Biochemist: The target is an ATP-dependent DNA ligase from Amycolatopsis, possibly just one domain of it. The site mixes charged side chains, hydrophobic patches and exposed backbone, so a binder has to cover nonpolar surface while satisfying the polar groups beside it.

The target sequence is: MSERRPAFVLHEHWRPRHHFDLRLEEDGVLRSWAVPRGLPPDPAENRLAVAVPDHALDHLAYEDETKKVADTGWWEEHDRTAKRILFTLHGRAGAVRYALIRTARDWLLHRTQDQPTP

The starting nanobody, numbered sequentially rather than by an antibody scheme, is: DVQLVESGGGLVQAGGSLRVSCAASGRTSLINGMGWFRQAPGKEREFVAAIILKNDNTYYADSVKGRFTISRDSAKNTVYLQMNSLKPEDTAVYYCAAALALLPGYVSNTNQYNYWGQGTQVTVSS

Predicted starting complex, target first:
Amino acid sequence: MSERRPAFVLHEHWRPRHHFDLRLEEDGVLRSWAVPRGLPPDPAENRLAVAVPDHALDHLAYEDETKKVADTGWWEEHDRTAKRILFTLHGRAGAVRYALIRTARDWLLHRTQDQPTP
Amino acid sequence: DVQLVESGGGLVQAGGSLRVSCAASGRTSLINGMGWFRQAPGKEREFVAAIILKNDNTYYADSVKGRFTISRDSAKNTVYLQMNSLKPEDTAVYYCAAALALLPGYVSNTNQYNYWGQGTQVTVSS
């Protein structure tokens, strides 16, 4: 019996301006948010996340002169409502838990206070 | 989705050879890399070897370099690990793993692999 770990990628992108894109594999596509300031470093600093169109899975490893893979690995969902997704990213340096929280127009990306132990 | 099935494990005397295989099935066109990991009782899963399928570049843990060879059948979704000059320290369950976005600098990081097989036991007697 094979084990499955859905992929994520954090792209760093310099066009049209410097920003990041968080992409989570779900249902055969990459659910995507632009995160202009990148992932929040601590629970006190929430960061804007703007939902963008889904991408095909072959975009996971995509790089060019203006787009690089800043982090990658797998993710796991812990909870989901219409306005909130709680999840953990298992990246190159380990696991970090976040929430995406829907606002009136966009989302906020929040690093949770409780974190998985290494 | 993708399924990985390892085969070819068994008991072998020290100094002997063994080849293990990993057959991938399902939506395999999305896999960009495959690797072998191993786990001995009470130890963490450790990297053994990897191949990036786009260019057939191979990577090895220092402990197996020169003794083990990873390869693949270009017409099939099967990856092999030829293990020569086996030592009792090579005794472990060998796991096949596949990645959607494997990069050369990160082949030994288990978080980079999205699919894992059940493992096949390799036992090397003294």

Structural biologist: Every structure and binding change here is computed, not measured. Most starting contacts come from the binder's CDR3 loop, while its framework meets the target's N-terminus. Each design is compared with the template, the best sequence so far.

Biochemist: Does p.Arg27Pro/p.Asn111Lys/p.Asn114Arg leave the predicted affinity intact?

Structural biologist: No, it drops sharply, and no reliable pose emerges. In the template, CDR1's Arg27 sits near the like-charged target Arg4. In CDR3, Asn111 hydrogen-bonds to target Trp74 and the Gly91 backbone and packs against Trp74 and His90, while Asn114 bonds to the target's Arg5 backbone. Long cationic replacements may suit this arginine-rich surface poorly, but the three swaps cannot be separated.

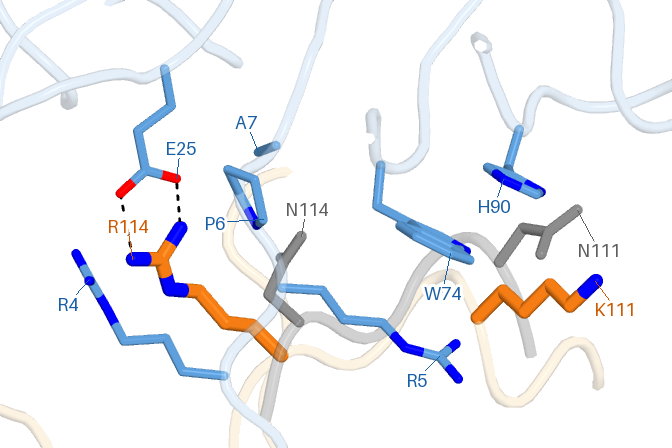
The p.Asn111Lys and p.Asn114Arg swaps near target Arg5, Trp74 and His90, with old side chains gray, new ones orange and target residues blue. The close-ups each come from a single predicted structure, whose polar contacts are dashed; the discussion ignores those that don't recur across predictions.

Biochemist: Does p.Leu100Ile/p.Asn111Ala weaken or strengthen the modelled grip?

Structural biologist: It weakens it. CDR3's Ile100 still rests on target Leu60, but Ala111 keeps only the contact with target His90. A methyl group cannot replace the amide's hydrogen bonds, which is the likelier cause, although neighboring contacts also shift.

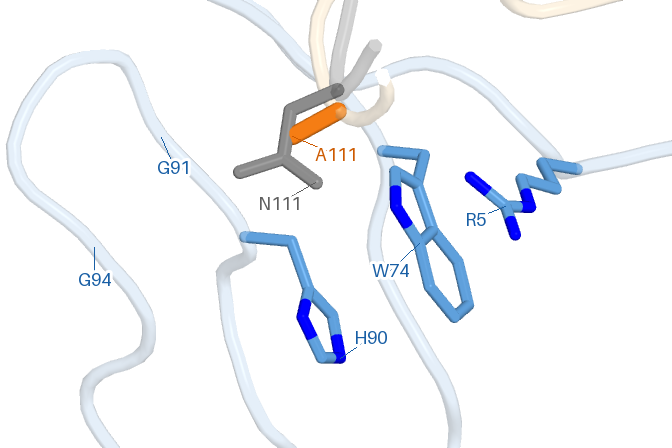
The p.Asn111Ala swap beside target Trp74, His90 and Gly91.

Biochemist: After p.Leu100Trp/p.Asn109His, does predicted binding go down?

Structural biologist: Yes, a long way, and the binder cannot be placed with confidence. The template's Leu100 meets target Leu60, and its Asn109, also in CDR3, hydrogen-bonds to the target's Arg92 backbone. Either ring might be too bulky for its spot.

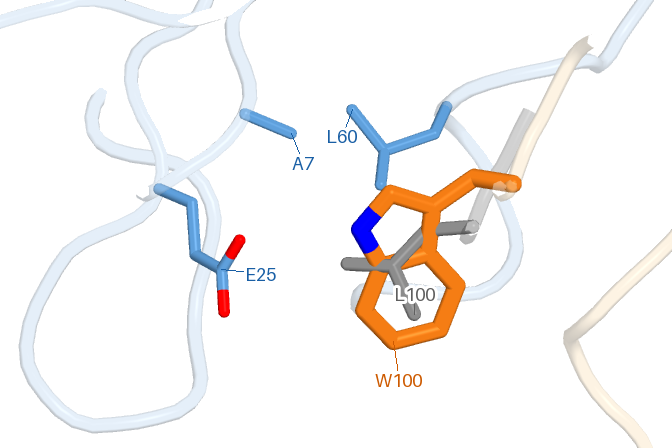
The p.Leu100Trp swap with target Ala7, Glu25 and Leu60.

Biochemist: Should p.Gly105Pro be considered a gain-of-binding variant?

Structural biologist: Yes, it is predicted to gain binding, and it becomes the template. Neither residue at this CDR3 position touches the target consistently, so contacts don't explain the gain. Proline may stiffen the loop in a useful shape.

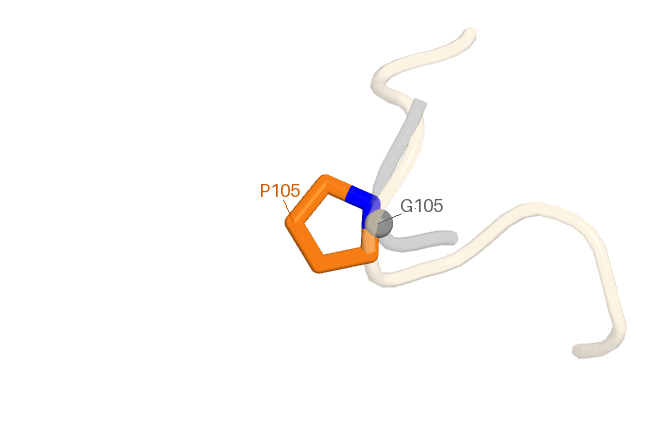
The p.Gly105Pro swap, with no target residue close enough to draw.

Biochemist: True or false: p.Ala101Trp changes modelled binding very little.

Structural biologist: False; it deteriorates badly. Ala101 in CDR3 lies against target Leu60 and Ala61. Tryptophan keeps Ala61 but leaves Leu60 for Glu63 and Val69, and the binder's Leu103 loses its own contact with target Val69. The indole seems too large for the original spot and may displace its neighbor.

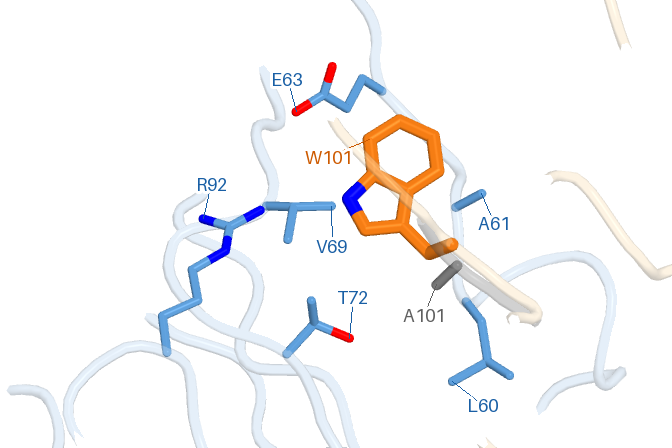
The p.Ala101Trp swap among target Leu60, Ala61, Glu63 and Val69.

Biochemist: Does p.Tyr106Leu make the binder less effective in the model?

Structural biologist: Yes, less effective. Both side chains at this CDR3 position pack against target Arg92, so the difference may lie in the quality of the contact. An aromatic face can attract a guanidinium group in a way that leucine cannot.

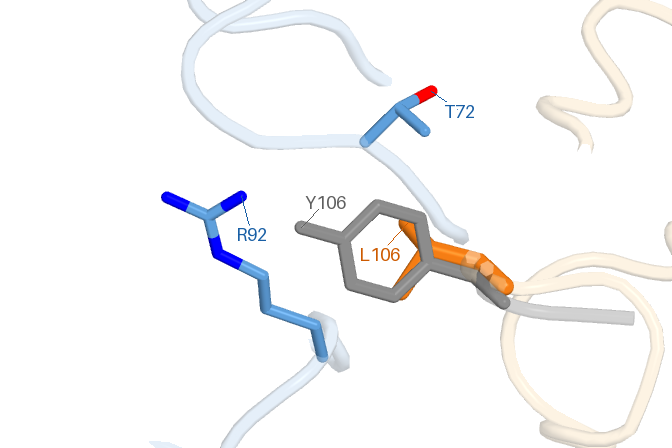
The p.Tyr106Leu swap near target Thr72 and Arg92.

Biochemist: Is predicted affinity preserved with p.Gln112Trp?

Structural biologist: No, it falls steeply, with no dependable pose. CDR3's Gln112 packs against target Thr72 and hydrogen-bonds to its backbone. A broad, rigid indole may not fit where that slender chain lies.

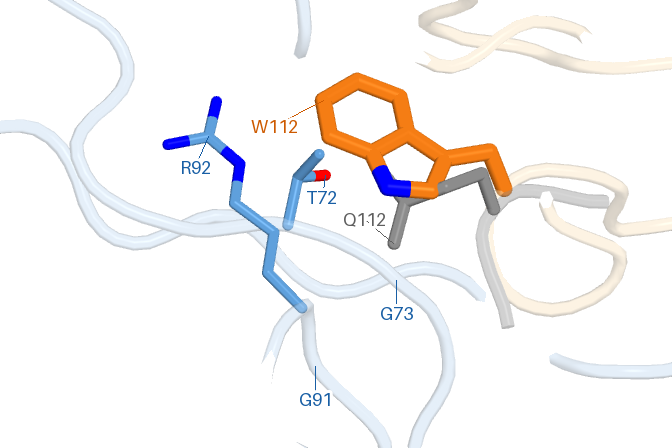
The p.Gln112Trp swap near target Thr72, Gly73 and Arg92.

Biochemist: Would p.Asn57Lys/p.Gln112Met loosen or tighten the grip?

Structural biologist: It is predicted to tighten it, and both swaps enter the template. Met112 gives up the hydrogen bond but packs against target Arg92 as well as Thr72, suggesting that a flexible nonpolar chain suits this spot. Binder position 57, in CDR2, has no lasting contact before or after, though its contribution cannot be excluded.

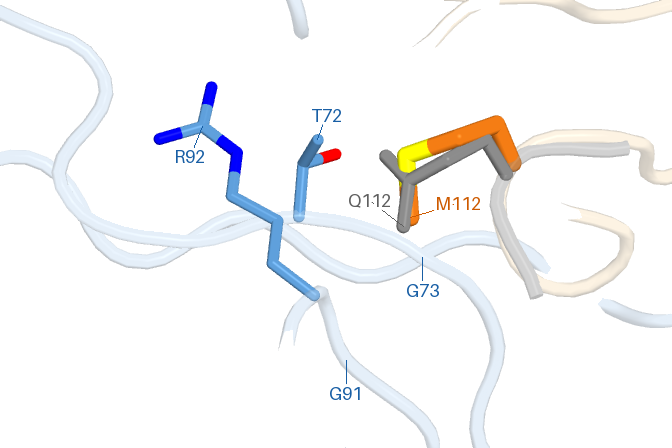
The p.Gln112Met swap near target Thr72 and Arg92.

Biochemist: Does modelled binding decline after p.Asn111His?

Structural biologist: Yes, greatly, and the pose becomes uncertain. Histidine can form hydrogen bonds too, but its ring probably cannot reproduce the way the binder's asparagine bridges target Trp74 and the Gly91 backbone.

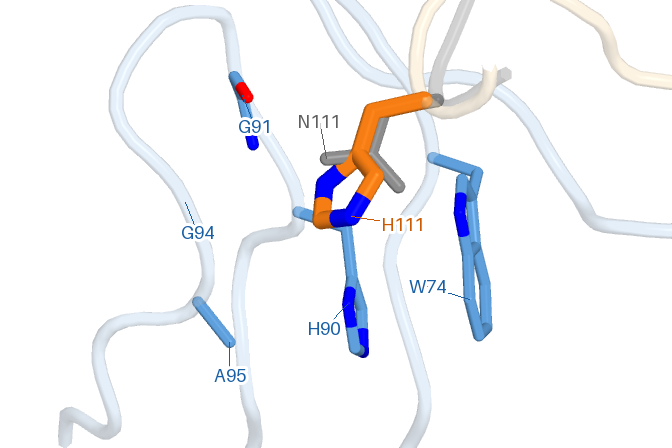
The p.Asn111His swap beside target Trp74, His90 and Gly91.

Biochemist: Does p.Leu103Tyr/p.Tyr106Asp/p.Asn111Gly count as a gain of binding?

Structural biologist: No, the prediction is a heavy loss, without a trustworthy pose. These CDR3 swaps enlarge the residue on target Val69, remove the ring on target Arg92 and delete the amide at target Trp74. Aspartate might pair with arginine, but any such benefit fails to rescue the combination.

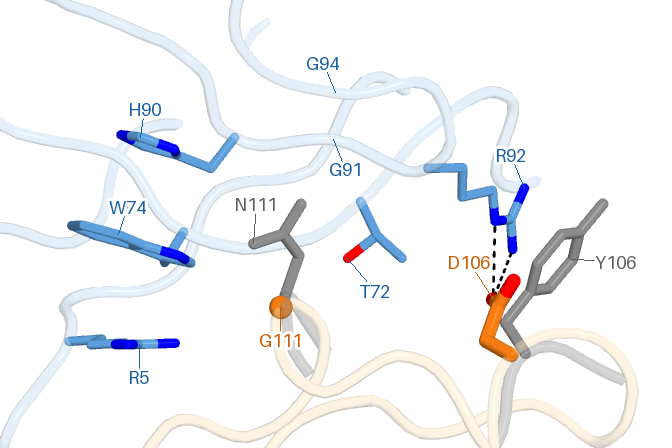
The p.Tyr106Asp and p.Asn111Gly swaps near target Trp74, His90 and Arg92.

Biochemist: True or false: p.Ala99Ser/p.Ala101Leu/p.Ser108Pro makes little difference to predicted binding.

Structural biologist: False; it improves greatly, and all three CDR3 swaps join the template. Leu101 keeps target Leu60 and trades Ala61 for Thr72 and Gly73. The binder's Leu102 picks up target Ala61, while its Leu103 leaves target Val69. Framework Arg45 gains a salt bridge to target Glu3, though it also approaches the like-charged Arg5. Binder positions 99 and 108 make no regular contact before or after. Leucine plausibly fills spare room and proline may steady the loop, but no single swap can take the credit.

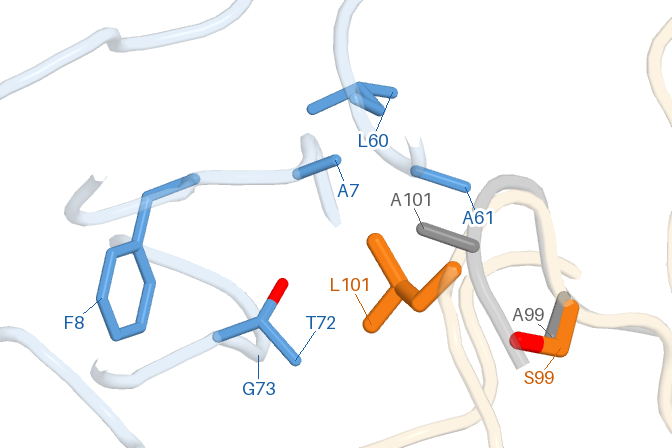
The p.Ala99Ser and p.Ala101Leu swaps with target Leu60, Ala61, Thr72 and Gly73.

Biochemist: Is the binder expected to be less effective with p.Leu30Pro/p.Leu102Ala/p.Asn109Gly?

Structural biologist: Yes, far less. CDR1's Leu30 covers target Leu57 and Asp58, whereas proline only grazes Leu57. Leu102 spans target Ala61, Glu63 and Val69, but alanine reaches just Ala61. Gly109 loses the hydrogen bond to the target's Arg92 backbone. Each swap removes contact, and their shares of the loss are unknown.

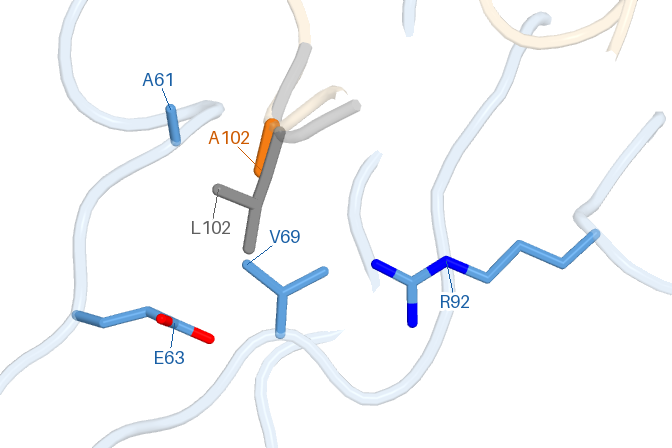
The p.Leu102Ala swap near target Ala61, Glu63 and Val69.

Biochemist: Does modelled affinity hold up with p.Asn111Ile?

Structural biologist: No, it drops markedly. Isoleucine packs against target Gly91 and Arg92, abandoning Trp74, His90 and both hydrogen bonds. The binder's Asn109 and Met112 also lose their hold on target Arg92. Together with the other swaps here, this suggests that the spot needs a compact amide, which may also position its neighbors.

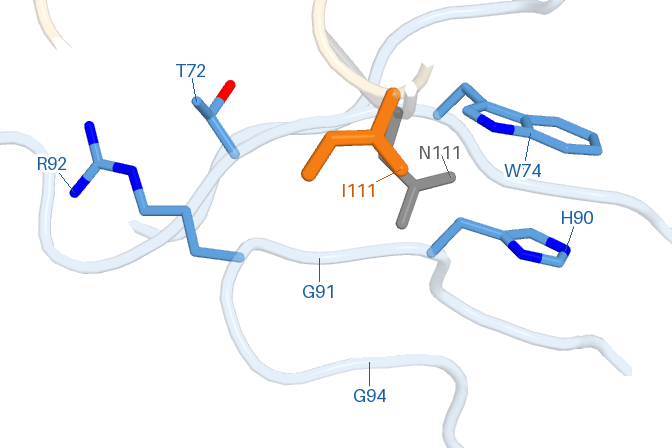
The p.Asn111Ile swap among target Trp74, His90, Gly91 and Arg92.

Biochemist: Is the predicted grip weaker or stronger with p.Leu101Phe?

Structural biologist: Much weaker. Phenylalanine retains target Leu60, Thr72 and Gly73 and adds Ala7, and the binder's Thr110 gains a backbone hydrogen bond to target Arg5. Only Leu102's contact with target Val69 disappears, so the contacts hardly explain so large a loss. As with tryptophan, an aromatic ring may strain the fit.

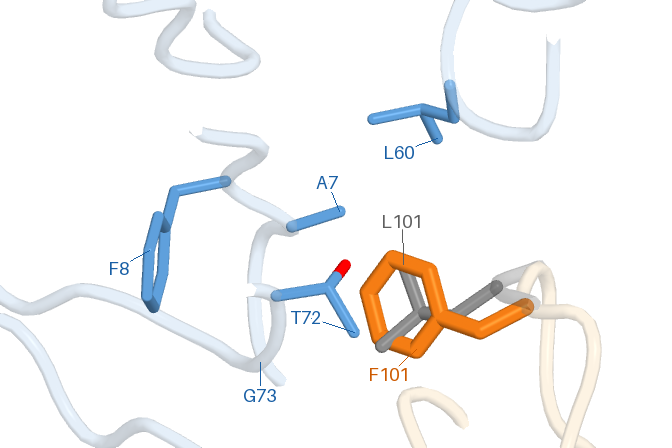
The p.Leu101Phe swap among target Ala7, Leu60, Thr72 and Gly73.

Biochemist: With p.Leu101Ala/p.Met112Pro, does computed binding fall?

Structural biologist: Yes, substantially. Ala101 touches target Leu60, Ala61 and Thr72 but misses Gly73. Pro112 merely brushes target Gly73, giving up methionine's packing on Thr72 and Arg92. The binder's Leu103 moves onto the target patch around Ala61, which Leu102 leaves, and Arg45 loses its salt bridge. Lost packing and a proline-distorted backbone could both contribute.

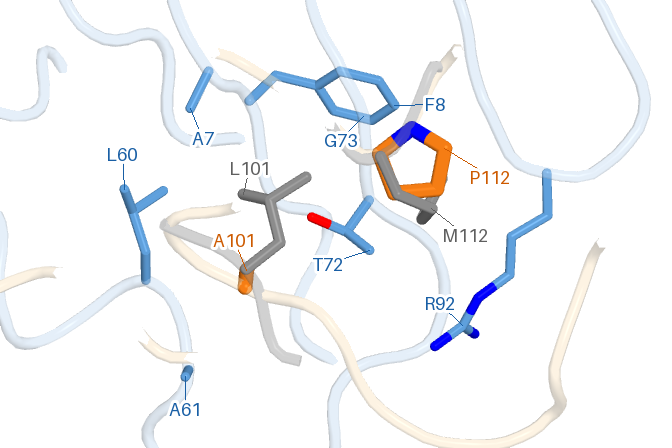
The p.Leu101Ala and p.Met112Pro swaps near target Leu60, Thr72, Gly73 and Arg92.

Biochemist: Is p.Asn109Phe/p.Asn114Thr a gain-of-binding variant?

Structural biologist: No, it is predicted to lose a great deal, and no convincing pose is found. Phenylalanine cannot supply Asn109's side-chain hydrogen bond to the target's Arg92 backbone. Threonine could in principle keep Asn114's backbone pairing with target Arg5, but its shorter, branched side chain may miss the additional bond. Either could be responsible.

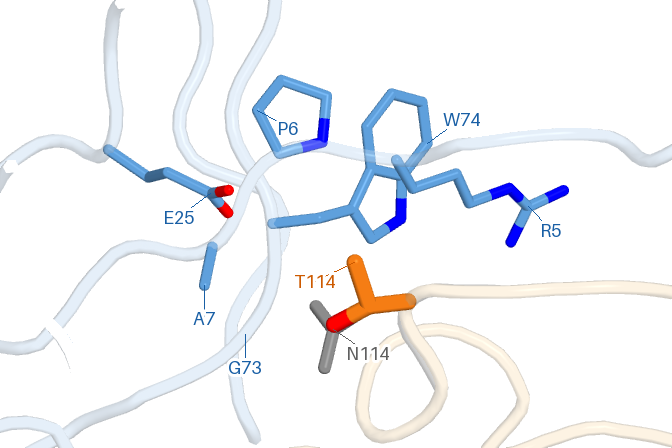
The p.Asn114Thr swap, laid onto the template's pose, near target Arg5, Pro6 and Ala7.

Biochemist: Which design comes out best overall?

Structural biologist: It is p.Asn57Lys/p.Ala99Ser/p.Ala101Leu/p.Gly105Pro/p.Ser108Pro/p.Gln112Met, which has a confidently modelled interface and is predicted to bind far better than the start.

Its sequence is: DVQLVESGGGLVQAGGSLRVSCAASGRTSLINGMGWFRQAPGKEREFVAAIILKNDKTYYADSVKGRFTISRDSAKNTVYLQMNSLKPEDTAVYYCAASLLLLPPYVPNTNMYNYWGQGTQVTVSS

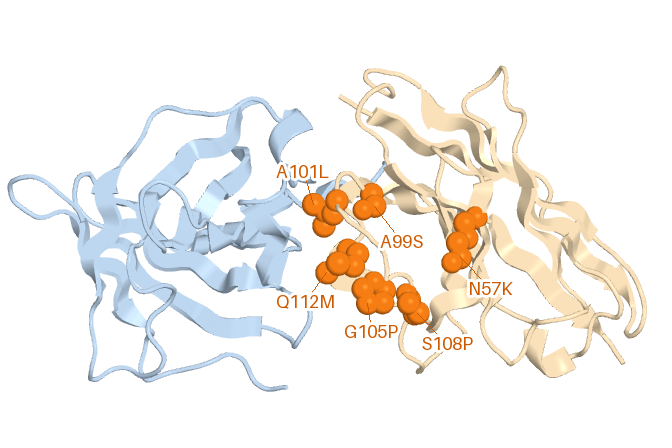
The whole final complex, with the target pale blue, the binder pale orange and the side chains that differ from the start as orange spheres.

Biochemist: So what does this target want from a binder?

Structural biologist: The predictions favor precise polar contacts flanked by moderately sized hydrophobic side chains. The clearest preference is for binder Asn111 against target Trp74, His90 and Gly91. Asn109 and Asn114, which bond to the target backbone, also look worth keeping, though they only change alongside other swaps.

For packing, the models favor leucines at binder positions 100 to 102 over target Leu60, Ala61, Val69 and Thr72, and Leu30 against target Leu57. Around target Arg92, they favor aromatic Tyr106 and flexible Met112. Proline helps at binder position 105, away from direct contact, and is part of a successful combination at 108. The framework completes the modelled interface, with Asp1 and Arg45 forming salt bridges to target Arg4 and Glu3, and Trp116 pairing with the target's N-terminal strand.

The predictions argue against aromatic rings at binder position 101, tryptophan at 112, replacing Asn111, and combinations that trim away the packing side chains. Touching more target residues is no advantage if the side chain fits poorly.